# Design review: a helical minibinder for a putative pre-16S rRNA nuclease

The binder covers a surface formed by helices, a strand and neighboring loops on its target, a putative pre-16S rRNA nuclease from Actinomycetota. Much of this patch is nonpolar, with charged side chains around its edges. The binder is a 67-residue minibinder with two helices.

Target sequence: MDAQERSERPDPATDPGRGRRLGIDVGSVRIGVASSDPDGILATPVETVPRAKKVPRGTVSPDIARIAEIVREYEAVEVIVGLPRTLRGEKGSAATAAIAFAERLRREIPDVAIRLSDERLTTVSAARALRDSGVRARGQRQVIDQAAAVSILQGWLDERSAVMRSVGEAESATSSGDDA

Starting binder sequence: DERDLRAAERQRRTLREFYRAVARAAYEHGATPELRQFLRSLERRLERVARRIERLERAERRRRRRQ

Modelled complex:
């Protein structure tokens, strides 16, 4: 099955309304986390969470547990998980890992919508390349590690804003034209 | 209100720090076209938050005058 078929887009029918969103970039070693304002306008970096390697069966892995804590702290209404695109020569393992992480997160926080968002190539790719280059900006490594999460979340927020504007315009046109 | 203004100011501070980190990394390692595009996207976001802060400051001044 094509992993990209698991991707979602902002949808007025399933939108949870006003509230903060989180964006996450599931890397092999680290997870970048970003958050939004409650109006869903601007993504900013939050934290880098280490990936858990081995966990006893039946326990919540530390990385999932930390993300769940951040969701609670921010009162997030939606979590956006980046779905990496498979490149030629890759086995699709990054996309599979993101899907598996999202499914584990859904089990841990079933009351919060978890979305898999297809990553836009240029902005997300640039942010990941920066992280993966081993860049050593003094005292700023965590912020750079979060760049992909910021890009993922901002892309979702921008598309959501456009979709919600289209709905508002259609509803206004209908209302102003009718005396129903 | 004052809470919204403080939150927006914190967002701007966080975003400025992020921008500076990315820009420094681009300088040290070479700015690819993709990285330049990413930096431009951050600049646009900084402009957006600056305009939001200005709107919040104007609204705050109007509320104080009505008190």
């Amino acid at each position: 099955m094509d992993a990209q078929e698991r991707s979602e887009r902002p949808d007025p029918a399933t939108d949870p309304g006003r509230g903060r969103r989180l964006g996450i970039d599931v890397g092999s070693v680290r997870i970048g986390v970003a958050s939004s304002d409650p109006d869903g306008i601007l993504a900013t970096p939050v934290e880098t969470v280490p990936r858990a390697k081995k966990v006893p069966r039946g326990t919540v892995s530390p990385d999932i547990a930390r993300i769940a804590e951040i969701v609670r702290e921010y009162e997030a209404v939606e979590v956006i998980v980046g779905l990496p695109r498979t490149l030629r020569g890759e086995k699709g393992s990054a996309a599979t890992a993101a899907i598996a992480f999202a499914e584990r997160l859904r089990r841990e926080i079933p009351d919060v919508a978890i979305r898999l968002s297809d990553e836009r190539l240029t902005t997300v790719s640039a942010a990941r390349a920066l992280r993966d280059s081993g860049v050593r900006a003094r005292g700023q490594r965590q912020v750079i590690d979060q760049a992909a999460a910021v890009s993922i979340l901002q892309g979702w927020l921008d598309e959501r804003s456009a979709v919600m504007r289209s709905v508002g315009e259609a509803e206004s046109a209908t209302s102003s034209g009718d005396d129903a | 209100d004052e809470r919204d203004l403080r939150a927006a100011e914190r967002q701007r501070r966080t975003l400025r720090e992020f921008y500076r980190a990315v820009a420094r990394a681009a300088y040290e390692h070479g700015a690819t076209p993709e990285l330049r595009q990413f930096l431009r996207s951050l600049e646009r976001r900084l402009e957006r938050v600056a305009r939001r802060i200005e709107r919040l400051e104007r609204a705050e001044r109007r509320r104080r005058r009505r008190q």

On binder helix 1, Q11 and L15 rest against target L42, T14 meets target P45, and F18 lies among target P45, V143, A147 and V150. On helix 2, F38 contacts target T123 and A147, while R48 and R52 form salt bridges with target D158 and D39, respectively.

Every structure here, and every gain, loss or tie, is computed rather than measured. Each mutant is built on and compared with the parent, the best design up to that point. Replacements always refer to the binder.

## 1. A25I

The model suggests that A25I raises affinity for the target. On helix 1, alanine only grazes target L130 and V135, whereas isoleucine settles against target L130, Q140 and V143. The larger, branched side chain probably fills nonpolar space that a methyl group leaves open. Binder A21 also gains contact with target V143, and binder R48 with target I41. A25I is carried forward.

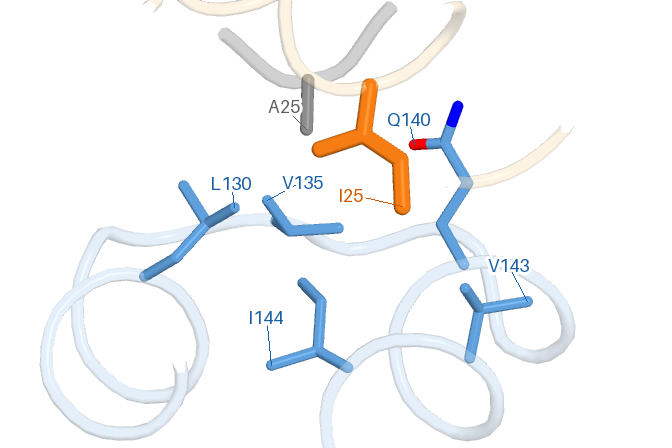
A25I is shown with the old side chain in gray, the new one in orange, and target L130, V135, Q140, V143 and I144 in blue. Each close-up shows one of several predicted models, with close polar atoms joined by dashes; the discussion ignores those that don't recur across predictions.

## 2. T14S, F18Y and Q37K

With T14S, F18Y and Q37K applied, predicted binding is greatly reduced. In the parent, T14 and F18 share target P45, F18 also meets target V143, Q146, A147 and V150, and Q37 on helix 2 brushes target T122.

The mutant cannot be placed reliably on the target, so there are no new contacts to compare. Burying a tyrosine hydroxyl in the largely nonpolar site of F18 is a plausible cause, but the other replacements may contribute. The parent stays.

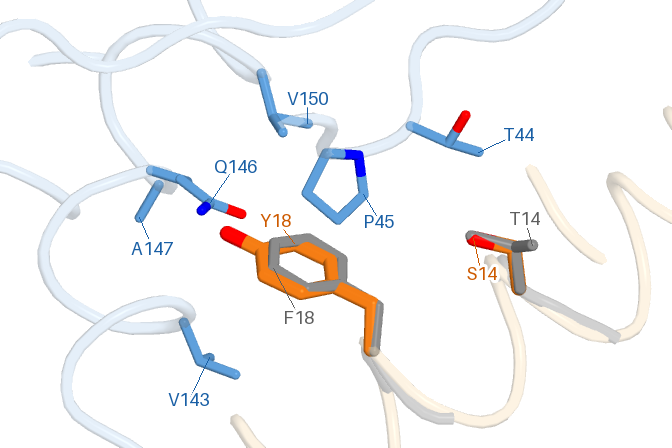
F18Y and T14S are shown with target T44, P45, V143, Q146, A147 and V150.

## 3. H29N, R45M and R52Y

For the H29N, R45M and R52Y mutant, the computed verdict is an improved binder. On helix 2, Y52 trades the salt bridge to target D39 for a hydrogen bond and lies against target D37, D39 and I41. M45 keeps arginine's contacts with target L42 and Q154, and an uncharged chain may better suit the leucine.

On helix 1, N29 gives up histidine's packing against target V135 and its hydrogen bond to target Q140, keeping only faint contact. Binder D4 gains a salt bridge with target R18. The changes on helix 2 may outweigh the loss at position 29, though no replacement is isolated. All three are kept.

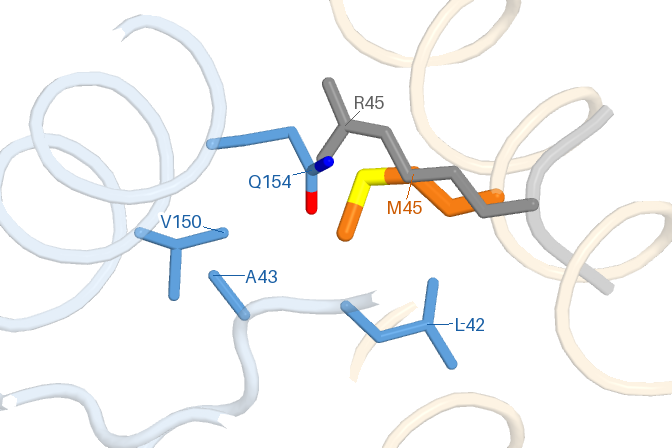
R45M is shown with target L42, A43, V150 and Q154.

## 4. E28H

Once E28H is introduced, the design is predicted to bind more weakly. The glutamate on helix 1 hydrogen-bonds to target Q140, while histidine finds no lasting partner. Binder Y52 also loses its packing against target D39. An acidic side chain seems better suited to this polar target loop, and E28 is retained.

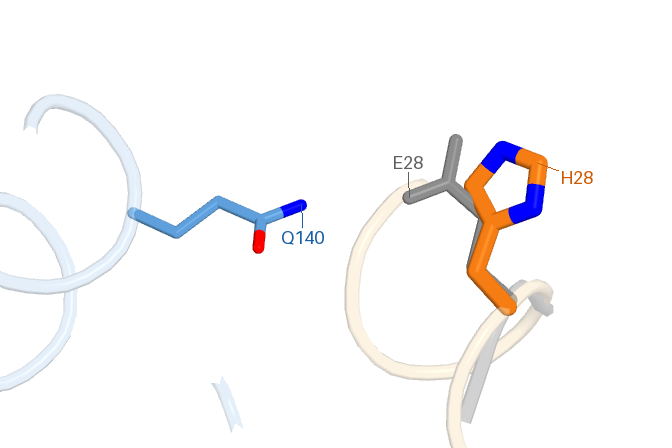
E28H is shown with target Q140.

## 5. R24Q, E34P and L35A

The prediction places R24Q, E34P and L35A together about level with the parent. On helix 2, P34 keeps the contact with target A126 and adds A129, but A35 only skims target L130, where leucine sits firmly. Q24 on helix 1 loses a marginal contact with target Q140. Elsewhere, binder I25 picks up target I144 and binder F38 picks up target A127. Gains and losses may cancel, and the parent is unchanged.

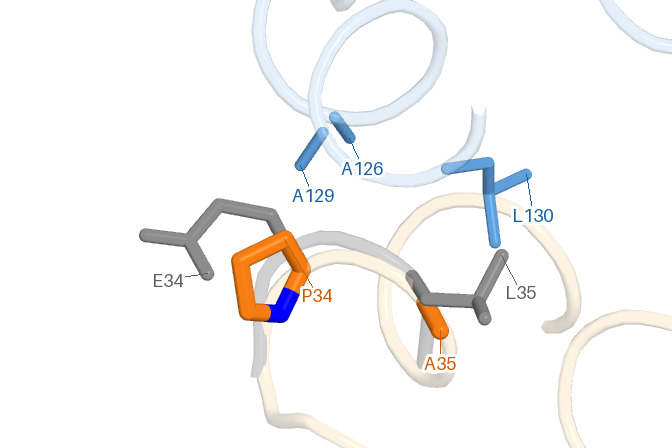
E34P and L35A are shown with target A126, A129 and L130.

## 6. E28G, N29G and E34A

Grafting E28G, N29G and E34A onto the parent is expected to loosen its grip on the target. G28 loses the hydrogen bond to target Q140, G29 loses light contacts with target V135 and Q140, and A34 scarcely reaches target A126. All three remove side-chain atoms from the interface, and consecutive glycines may also fray the end of helix 1. Their separate costs are unknown, and none is kept.

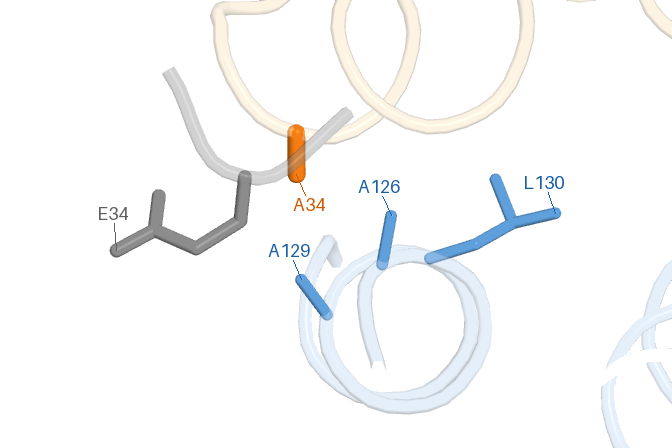
E34A is shown with target A126, A129 and L130.

## 7. N29D and S41T

Modelling suggests that N29D with S41T leaves affinity lower than before. Binder position 29 stays in faint contact with target V135 and exchanges a light touch on target Q140 for one on R136. On helix 2, T41 grazes target T123 just as serine does. These small shifts do not explain the loss. The parent stands.

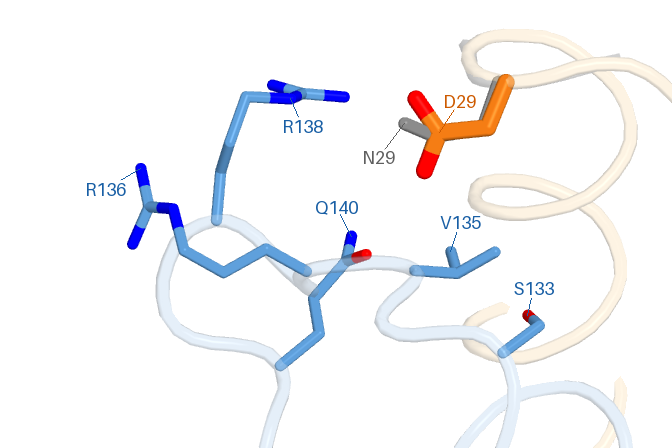
N29D is shown with target S133, V135, R136, R138 and Q140.

## 8. D4W, R48V and Y52N

With D4W, R48V and Y52N in place, modelled binding is reduced. W4 on helix 1 exchanges the salt bridge with target R18 for packing against target P38. V48 meets target L42 but gives up target I41 and the salt bridge with D158. N52 keeps none of tyrosine's contacts with target D37, D39 and I41.

Binder Q11 and L15 also lose their packing against target D37 and L42, respectively. Removing two charge pairs and an aromatic contact together probably undermines this end of the interface. The mutant is set aside.

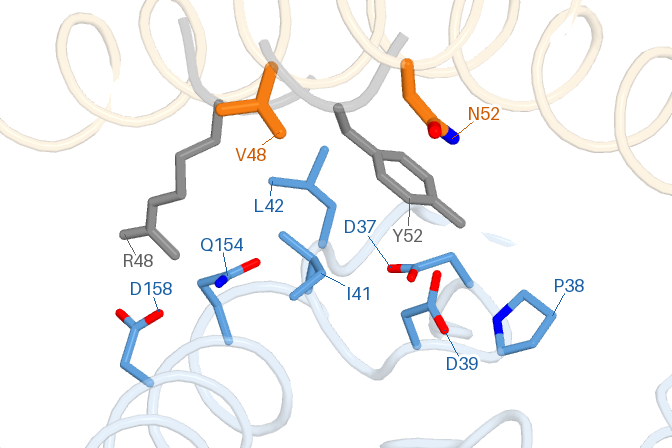
R48V and Y52N are shown with target D37, P38, D39, I41, L42, Q154 and D158.

## 9. A21G, V22H and F38I

The predicted verdict on A21G, V22H and F38I is a better binder. On helix 2, position 38 switches partners: phenylalanine rests on target A147, while isoleucine fits against target A126, A127 and L130. A branched aliphatic chain may match this alanine-rich helix face well.

On helix 1, H22 makes fuller contact with target V143 than valine does, as G21 largely releases it. Binder I25 shifts from target V143 to I144, and binder N29 closes on target V135. One possible cost is that binder D4 now lies near the like charge of target D39. The gain belongs to the set, and all three are carried forward.

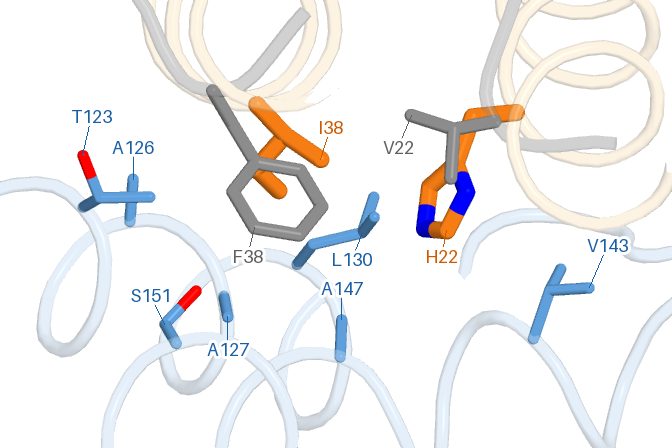
F38I and V22H are shown with target T123, A126, A127, L130, V143, A147 and S151.

## 10. R48K and V49G

Once R48K and V49G are introduced, the design becomes a tighter binder in the model. Lysine preserves both the packing against target I41 and the salt bridge with target D158. Glycine gives up most of valine's contact with target L42, while binder M45 gains target A43. Less bulk may let helix 2 sit more snugly, although the two effects cannot be separated. Both join the parent.

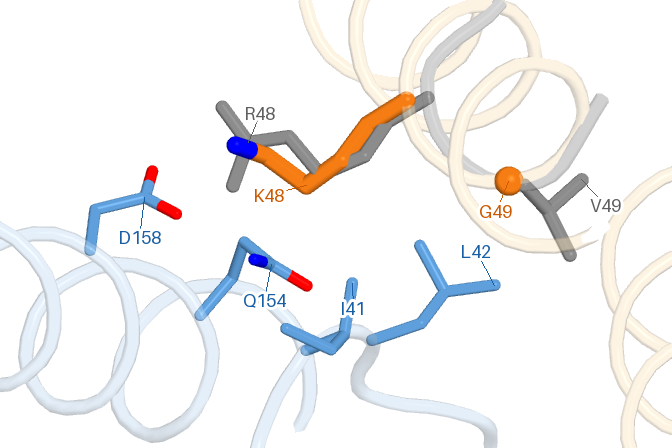
R48K and V49G are shown with target I41, L42, Q154 and D158.

## 11. R62A

The computed ranking puts R62A roughly level with the parent. Neither arginine nor alanine at this helix 2 position holds a contact with the target, which likely accounts for the tie. The replacement is not adopted.

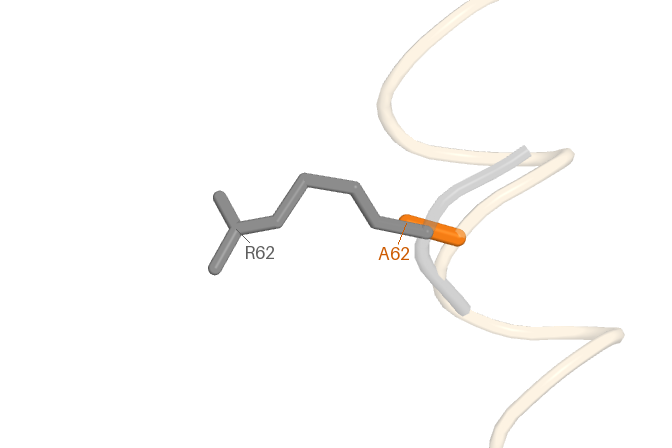
R62A is shown, with no target residue near enough to be drawn.

## 12. E54A

Grafting E54A onto the parent leaves its predicted grip essentially unchanged. This helix 2 position has no persistent target partner before or after, so its charge appears to matter little to the interface. E54 stays.

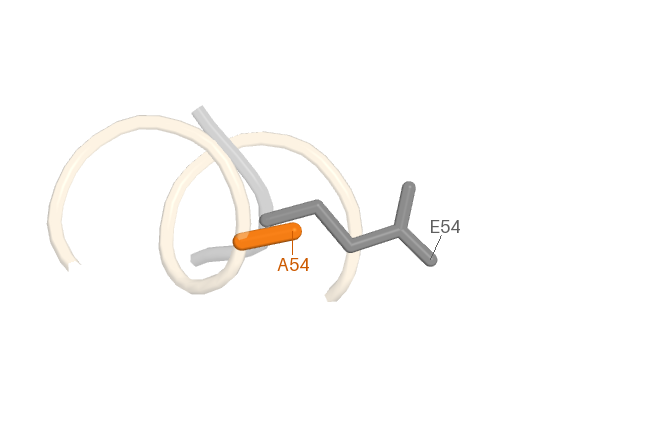
E54A is shown, with no target residue within drawing distance.

## 13. T14I, R65A and R66A

The model suggests that T14I, R65A and R66A leave affinity about where it is. I14 keeps threonine's contact with target P45 and extends along the strand to T44, with no evident net benefit. Binder positions 65 and 66, at the end of helix 2, do not engage the target in either form. None of the three is kept.

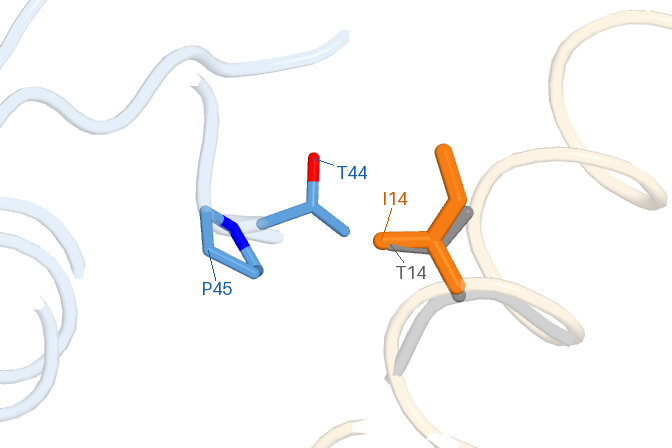
T14I is shown with target T44 and P45.

## 14. T14I and E34P

With T14I and E34P applied, binding is predicted to be maintained. I14 again adds target T44 to P45, and P34 again adds target A129 to A126. Each has now appeared in two neutral mutants, which suggests that this extra packing is tolerated but worth little. The parent is retained.

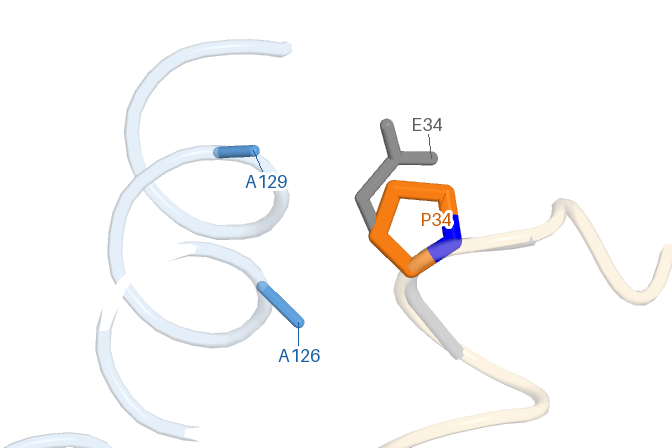
E34P is shown with target A126 and A129.

## 15. E28D

For E28D, the computed verdict is an equivalent binder. In this parent, E28 only brushes target R136 and R138. The shorter aspartate rests against R138 and forms a salt bridge with it, along with a backbone hydrogen bond to R136. The cost of stripping water from these polar groups may offset the new bonds. E28D is not carried forward.

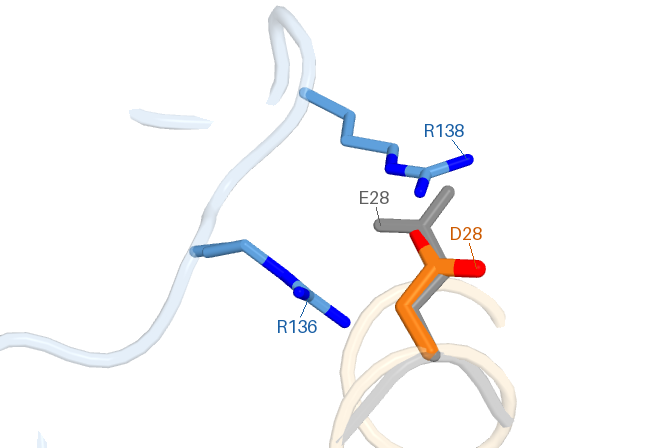
E28D is shown with target R136 and R138.

## What the target wants from a binder

The best design is mutant 10, which is predicted to bind far better than the start and has a confidently modelled interface. It carries A21G, V22H, A25I, H29N, F38I, R45M, R48K, V49G and R52Y.

Final binder sequence: DERDLRAAERQRRTLREFYRGHARIAYENGATPELRQILRSLERMLEKGARYIERLERAERRRRRRQ

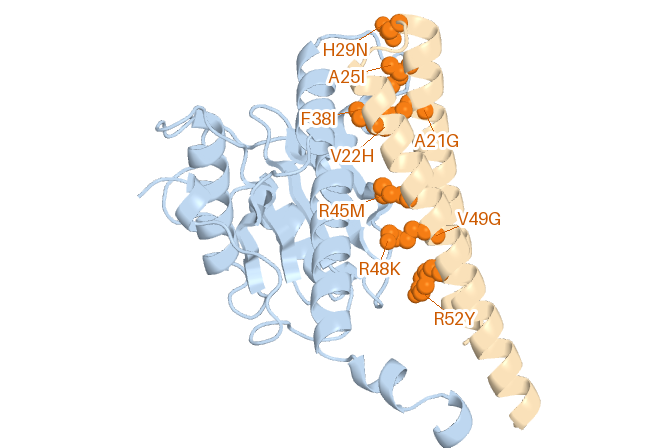
The whole final complex is shown with the target in pale blue, the binder in pale orange, and side chains that differ from the start as orange spheres.

The predictions favor a largely nonpolar center. Binder F18 sits between target P45 and the helix bearing V143 to V150, with binder H22 alongside on target V143. Binder I25 reaches target V135, Q140 and I144, and is the only gain traced to a single replacement. On helix 2, the favored combinations put isoleucine at 38 against target A126, A127 and L130, methionine at 45 against target A43, V150 and Q154, and glycine at 49.

Around the edge, they favor a positive charge at binder position 48 for target D158, tyrosine at 52 for target D37, D39 and I41, and an acid at binder position 28. They disfavor histidine at 28 and, on evidence from combined replacements only, tyrosine at 18, paired glycines at 28 and 29, N29D with S41T, and loss of the charged and aromatic contacts at 4, 48 and 52. Extra packing at binder positions 14 and 34, or alanines at 54, 62, 65 and 66, bring no predicted gain.